Side-chain replacements in a helical minibinder for a response regulator receiver protein

The starting design is an 84-residue minibinder that lays two helices against its target, a response regulator receiver protein from Burkholderiaceae.

Target: MNQIRQLIVVVEDDAGMGRALQRLLTVSGFDILVFDSAEAYVGASRMRVPHCLVLDVQLPGVSGPRLYEQLRYPRPPVVFITSHDDPATRNAVASAGGQELLIKPFVARDLLDAISRVAPDSGTR

Starting design: EEEEEEEEEAEVRRMYERMMKEVEELLAEAVRLAASGGGSEESREKIERLLLLVIEAYDFYLYWYQSYLRRLRRRYRRRRRRRR

Computed backbone of the complex, before any changes:
């Protein structure tokens, strides 16, 4: 087939979580790249524009919201994930321009639905 | 500490219930397709995709459950150190 799978980029420092996300998203029909830091993602200059970013809020070094703030417009849509449901986290995500925040733990449907909400298949609108 | 454990256990239980509800819905859809015309290539492909999603929904829950068990074991070890 000539169909190119849409790319999801995951930035998550927990290798177990990264592998779980990769398996789920692969079966769901996406191509996946996983980075263990914001710096690794920024340093990777030769990849396709992602259909969606999945960013952990808590990353060593540059945080997920800080990374998203630094991206040049237009930015890919984003889903943030976090272990901490507190006002500071919610505010950081909102200030960066994120409208989807999933609190760990979440079920597979939660992530797939969030991706669909921020990155509709048509992409042109 | 005991309240925190109870809250965490309840959360894992709710996660299991949510995951199982999704699995049941996926399986029900697969059964409906099989009953209505499961001999076609298109129907078989849809059924196969639904079953793969069941497996991955369950495996994704297991990641969280294993994380919970690791935290539980760490707490158990800390309590054993404090006993007299």
């Amino acid at each position: 087939m000539n169909q190119i799978r849409q790319l999801i980029v995951v930035v998550e420092d927990d290798a177990g979580m990264g592998r779980a996300l990769q398996r789920l998203l692969t079966v769901s029909g996406f191509d996946i790249l996983v980075f263990d830091s914001a710096e690794a993602y920024v340093g990777a200059s030769r990849m396709r524009v992602p259909h969606c970013l999945v960013l952990d809020v808590q990353l060593p070094g540059v945080s997920g919201p800080r990374l998203y703030e630094q991206l040049r417009y237009p930015r890919p849509p984003v889903v943030f994930i976090t272990s901490h449901d507190d006002p500071a986290t919610r505010n950081a995500v909102a200030s960066a321009g994120g409208q989807e925040l999933l609190i760990k733990p979440f079920v597979a449907r939660d992530l797939l639905d969030a991706i669909s909400r921020v990155a509709p298949d048509s992409g042109t609108r | 500490e005991e309240e925190e454990e109870e809250e965490e256990e309840a959360e894992v239980r709710r996660m299991y219930e949510r995951m199982m509800k999704e699995v049941e819905e996926l399986l029900a859809e697969a059964v409906r397709l099989a009953a209505s015309g499961g001999g076609s290539e298109e129907s078989r492909e849809k059924i196969e995709r639904l079953l793969l999603l069941v497996i991955e929904a369950y495996d994704f829950y297991l990641y969280w459950y294993q994380s919970y068990l690791r935290r539980l074991r760490r707490r158990y070890r800390r309590r054993r150190r404090r006993r007299r």

The binder's first helix follows a target loop, with E11 against P105 and M15 across P105, F106 and V107. Binder R18 touches the target's V107 and forms a salt bridge with D110, while binder E22 meets R109.

On the second helix, L52 and L53 touch the target's V27, and E56 lies against R23, L24 and V27. Binder F60 sits among the target's M17, A20, L21, L24, F106, V107 and A108. Binder Y63 hydrogen-bonds to the target's D14 and covers G16 and M17. Binder W64 rests against the target's M17 and K104 through F106, hydrogen-bonding to the F106 backbone.

All structures and binding outcomes here are predictions from modeled interfaces, with nothing measured. Each round makes replacements in the binder and compares the result with the baseline, the best design so far.

1. Which direction does predicted affinity move with E56M/D59W/W64Y? Sharply downward. The variant has no reliable modeled placement on the target. It removes two negative charges near the target's R23, adds a bulky ring where D59 only grazes that arginine, and changes the ring that hydrogen-bonds to the target's F106 backbone. Any of these could contribute.

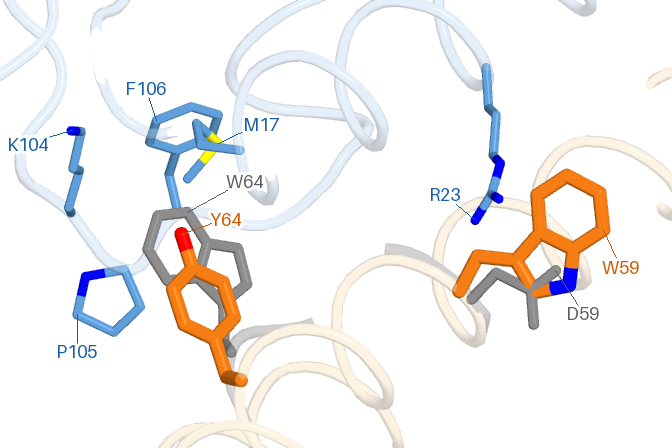
Binder replacements W64Y and D59W beside target M17, R23 and K104 through F106, with old side chains gray, new ones orange and target residues blue. Throughout, dashed lines are the polar contacts of just the one model drawn; a bond that most other predictions lack is treated as absent in the text.

2. Would the Y63G variant hurt the binder's grip on the target? Yes, it is predicted to weaken binding greatly, and its position on the target becomes uncertain. Glycine has neither a hydroxyl for the target's D14 nor a ring to cover G16 and M17. It also tends to destabilize helices, so both contact and shape may suffer.

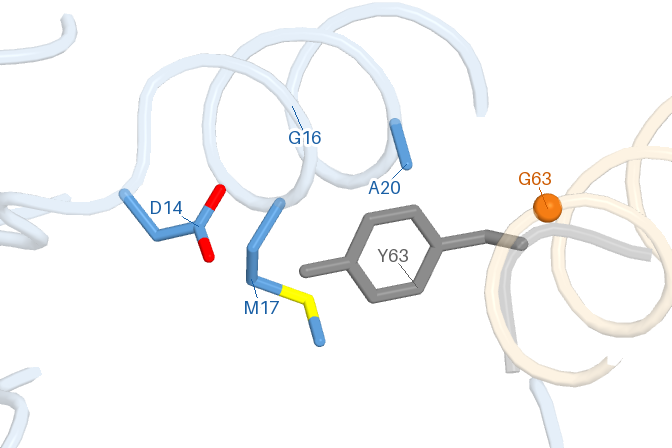
Binder replacement Y63G with target D14, G16, M17 and A20.

3. Tell me if L53Y compromises binding. It doesn't; predicted binding is much stronger. Leucine at this second-helix position touches the target's V27, whereas tyrosine reaches L24 and L112. The longer aromatic side chain probably covers this hydrophobic patch more fully, outweighing the loss of contact between binder R18 and the target's V107. L53Y joins the baseline.

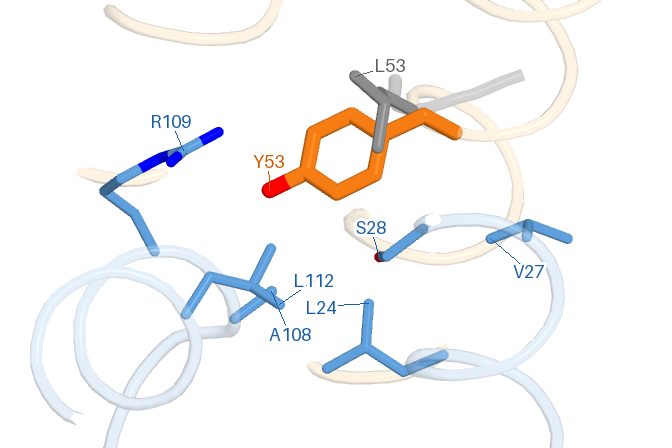
Binder replacement L53Y with target L24, V27, S28, A108, R109 and L112.

4. Rank M15W/M19R/E42A against the baseline: which binds more strongly? The baseline, by a wide predicted margin. No dependable complex emerges for the variant. Tryptophan adds bulk where M15 fits against the target's P105 through V107, and arginine adds charge where M19 brushes V107. Binder E42 has no lasting target contact, making the first-helix replacements the likelier causes.

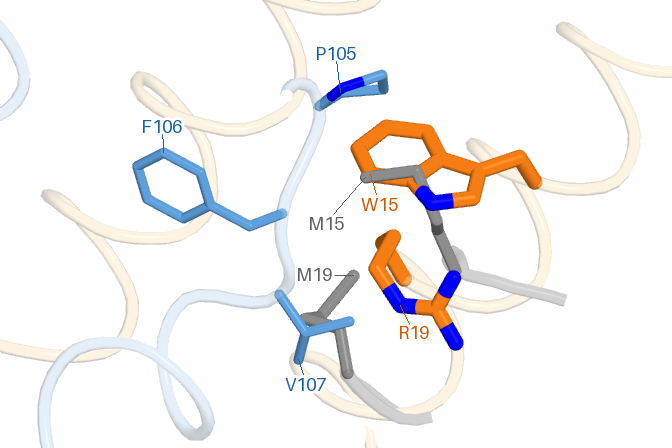
Binder replacements M15W and M19R with target P105, F106 and V107.

5. Is E11I/E56M/F60Y better, worse or the same as the baseline? Worse, in the prediction. Binder I11 keeps the contact with the target's P105. In this baseline E56 forms a salt bridge with the target's R23, which methionine gives up while adding contact with L24. Binder Y60 leaves the target's A20 and hydrogen-bonds to the F106 backbone, as binder W64 loses both its bond and its packing there. The two rings may compete for that site, though the lost charge pair could also explain the decline.

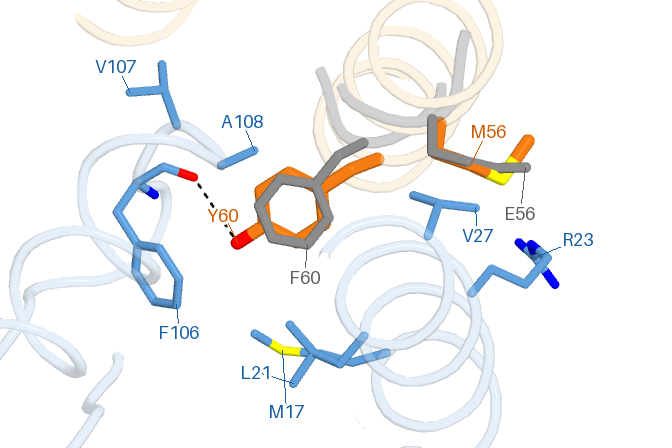
Binder replacements F60Y and E56M with target M17, L21, R23, V27 and F106 through A108.

6. Which direction does predicted affinity move with E41R? Nowhere; it stays about level. Neither glutamate nor arginine at this second-helix position keeps a contact with the target, which plausibly explains why reversing the charge matters so little. The baseline retains E41.

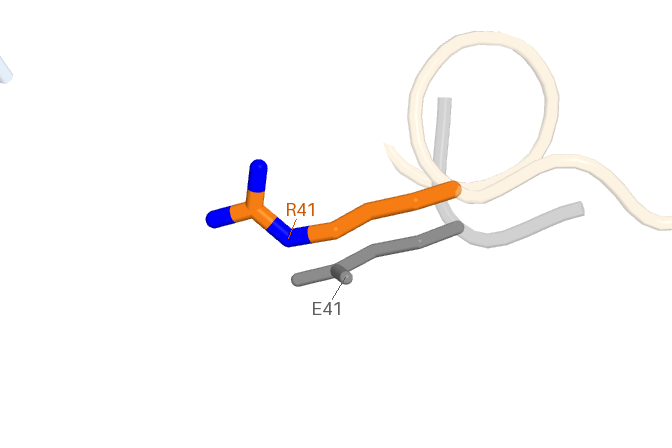
Binder replacement E41R, with no target residue near enough to be drawn.

7. Would M15V/A57Y/F60P hurt the binder's grip? Yes, binding is expected to weaken severely, with no convincing arrangement of the two proteins. Proline removes the F60 ring from the target's hydrophobic pocket and is likely to disrupt the second helix. Valine shortens the side chain facing the target's P105 through V107, while tyrosine may crowd the spot where A57 lightly meets the target's L24 and A108. Their effects cannot be separated.

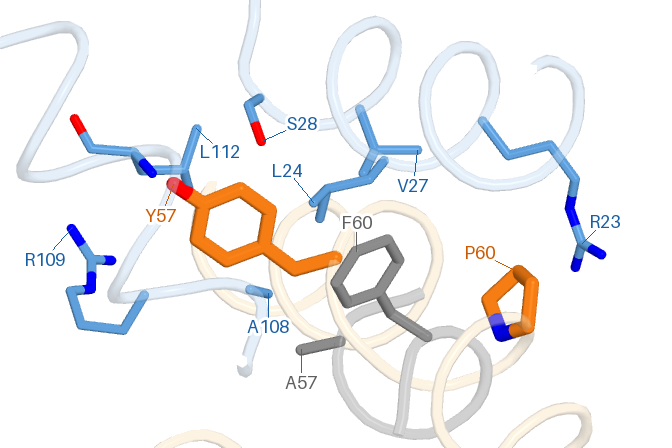
Binder replacements F60P and A57Y, laid onto the earlier design's pose, with target R23, L24, V27, S28, A108, R109 and L112.

8. Tell me if M19R compromises binding. Yes, predicted binding is badly compromised, and the variant finds no well-defined seat. Binder M19 only skims the target's V107, so the contacts hardly explain so large a loss. A charge may be unwelcome beside that valine, or methionine may help hold the binder's helices together.

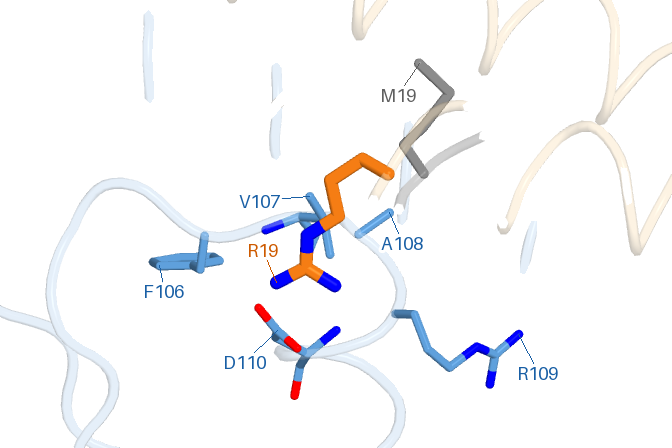
Binder replacement M19R, laid onto the earlier design's pose, with target F106 through D110.

9. Rank M15F/E56V/Y63W against the baseline: which binds more strongly? The baseline is predicted to be far stronger, and the variant cannot be placed with confidence. Valine forfeits the salt bridge to the target's R23. Phenylalanine stiffens the side chain facing the target's P105 through V107, and tryptophan enlarges the ring over G16 and M17. Lost charge pairing and poor fit are both plausible causes.

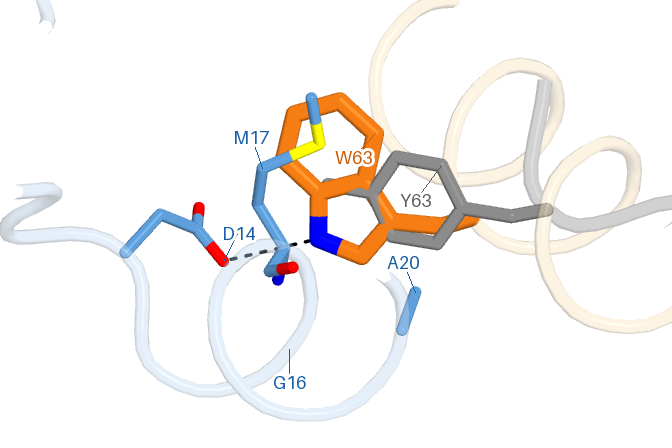
Binder replacement Y63W with target D14, G16, M17 and A20.

10. Is M15W better, worse or the same as the baseline? Much worse, as modeled, with no trustworthy bound structure. Flexible methionine spans the target's P105, F106 and V107. A rigid indole ring apparently cannot take its place with the rest of this baseline unchanged.

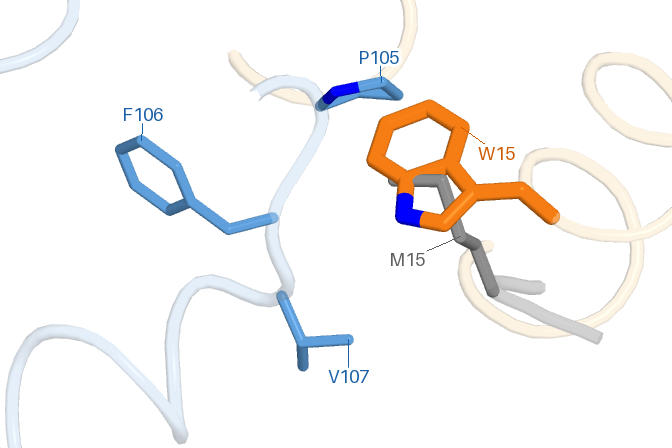
Binder replacement M15W with target P105, F106 and V107.

11. Which direction does predicted affinity move with E56A/F60L/W64Q? Downward. Alanine touches the target's L24 but abandons R23 and V27. Binder L60 picks up the target's M17 while losing A20, L24 and V107. Binder Q64 covers less of the target loop than tryptophan, yet its amide preserves the hydrogen bond to the F106 backbone and it still meets M17 and P105. The missing salt bridge or the thinner packing could be responsible.

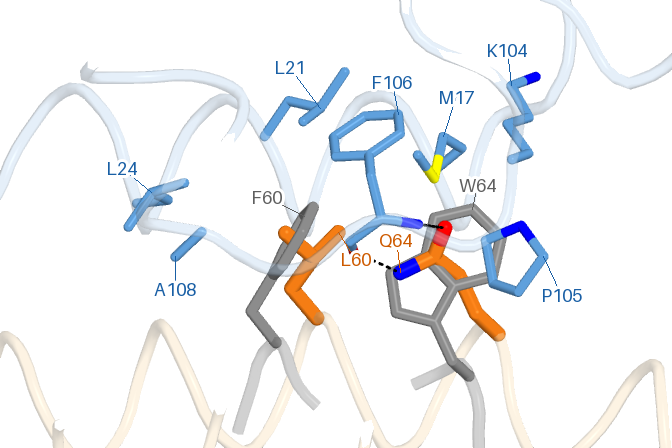
Binder replacements F60L and W64Q with target M17, L21, L24, K104 through F106 and A108.

12. Would E7R/M15W/W64Q hurt the binder's grip? No, it is predicted to improve it. Binder position 7 makes no persistent contact before or after. Binder W15 lies against the target's P105 and F106, giving up V107, and Q64 keeps the F106 backbone bond. Binder M19 and Y61 now engage the target's V107, and Y61 hydrogen-bonds to the A108 backbone. Three binder residues let go of target partners: R18 of D110, E22 of R109 and Y53 of L112.

Since M15W alone fares poorly, its effect depends on its company. Shrinking residue 64 may make room for tryptophan at 15 near the same loop, but no variant tests that pair without E7R. All three replacements enter the baseline.

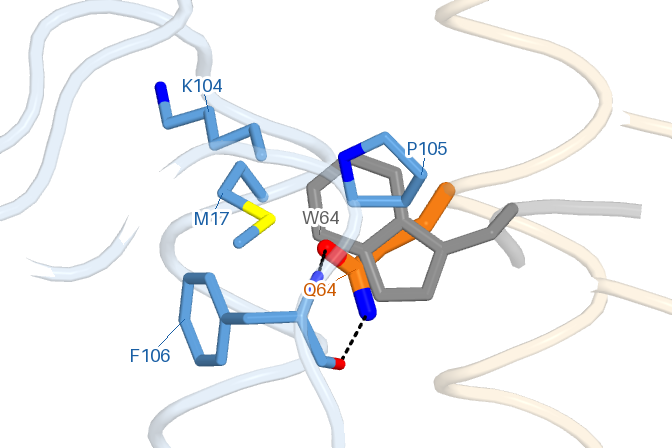
Binder replacement W64Q with target M17, K104, P105 and F106.

13. Tell me if E2D/E56L/F60L compromises binding. Yes, the predicted loss is large. Binder position 2 stays clear of the target. Binder L56 still touches the target's R23 and V27 but cannot form a salt bridge, and L60 loses L24 and F106. Binder Y61 also releases the target's V107 and A108. A restored salt bridge from binder R18 to D110, and new Y53 contacts with the target's V27 and A108, apparently do not compensate.

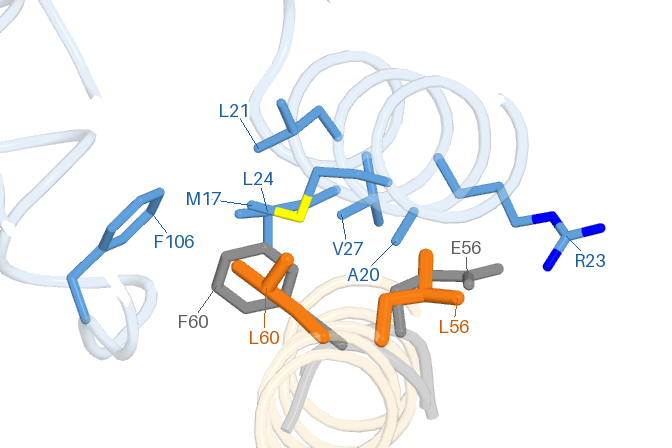
Binder replacements F60L and E56L with target M17, A20, L21, R23, L24, V27 and F106.

14. Rank M19R/E56L/F60L against the baseline: which binds more strongly? The baseline, by far, according to the prediction. Binder R19 only grazes the target's V107, where methionine sits snugly. Binder L56 gains the target's L24 but loses the R23 salt bridge, and L60 again leaves L24 and F106. Binder W15 slips off the target's F106, and Y61 off A108. This round and the previous one share both leucines, casting suspicion on them without distinguishing between them.

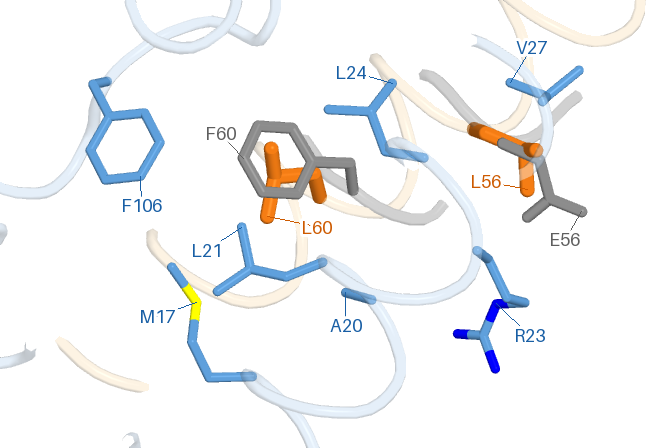
Binder replacements F60L and E56L with target M17, A20, L21, R23, L24, V27 and F106.

15. Is E56L better, worse or the same as the baseline? Far worse in predicted binding. Leucine keeps the contacts with the target's R23 and V27, and binder Y53 even gains V27, but the salt bridge disappears. Charge pairing therefore seems to be glutamate's main contribution. That reading fits the losses in the variants carrying methionine, valine or alanine here, and this replacement could account for much of the decline in rounds 13 and 14.

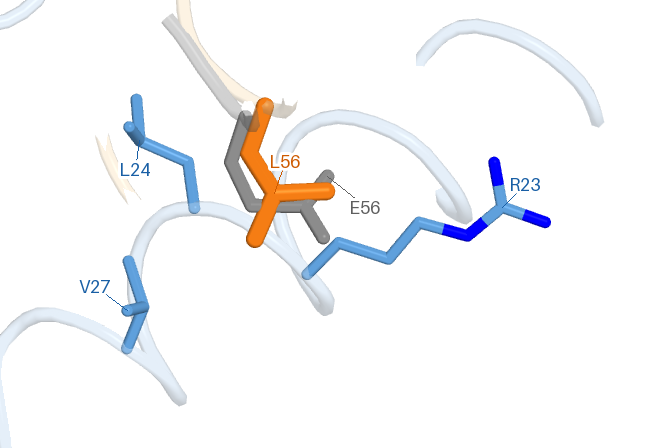
Binder replacement E56L with target R23, L24 and V27.

16. Which direction does predicted affinity move with F60L? It stays roughly where it is. Leucine retains the target's M17 and A108 but loses A20, L21, L24 and F106, while binder E56 gains L24. The shorter contact list does not explain the steady result; perhaps a smaller hydrophobic side chain suffices when its neighbors hold. The baseline keeps F60.

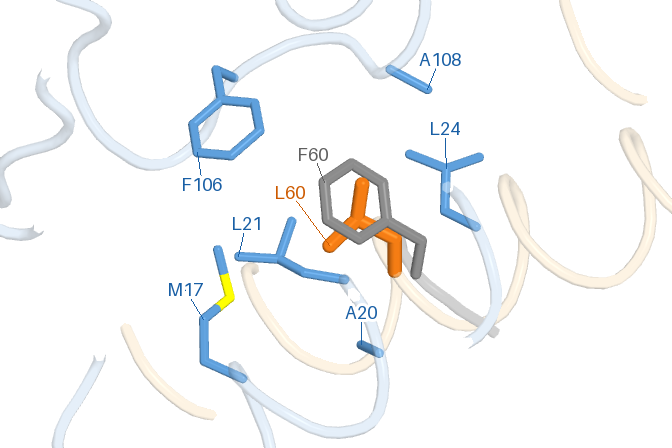
Binder replacement F60L with target M17, A20, L21, L24, F106 and A108.

The best design overall comes from round 12 and carries E7R/M15W/L53Y/W64Q. Its interface is modeled with confidence, and its predicted binding is far stronger than the starting design's.

Final design: EEEEEEREEAEVRRWYERMMKEVEELLAEAVRLAASGGGSEESREKIERLLLYVIEAYDFYLYQYQSYLRRLRRRYRRRRRRRR

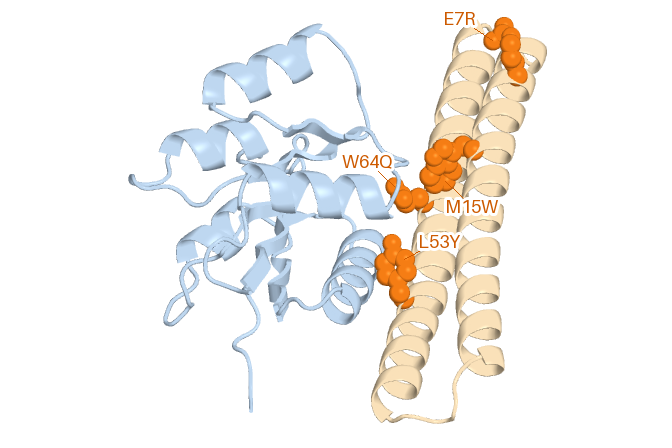
The final complex, with the target pale blue, the binder pale orange and side chains that differ from the start as orange spheres.

For this target, the predictions favor a binder that pairs hydrophobic coverage with well-placed polar groups, mostly on its second helix. They favor glutamate at 56 opposite the target's R23, which binder D59 also pairs with in the final model. Position 53 does best with tyrosine near the target's L24, alongside binder L52 against V27. Position 60 suits a hydrophobic side chain between the target's M17 and A108, with phenylalanine and leucine about equal in the final setting. Tyrosine at 63 serves the target's D14, G16 and M17.

Along the target's loop and the adjoining A108, the favored arrangement has binder Q64 hydrogen-bonding to the F106 backbone, Y61 to the A108 backbone, W15 against P105 and F106, and M19 against V107. The predictions argue against an uncharged replacement at 56, arginine at 19, glycine at 63, and tryptophan at 15 without its accompanying replacements. Proline at 60 is also suspect, though it is tested only in combination.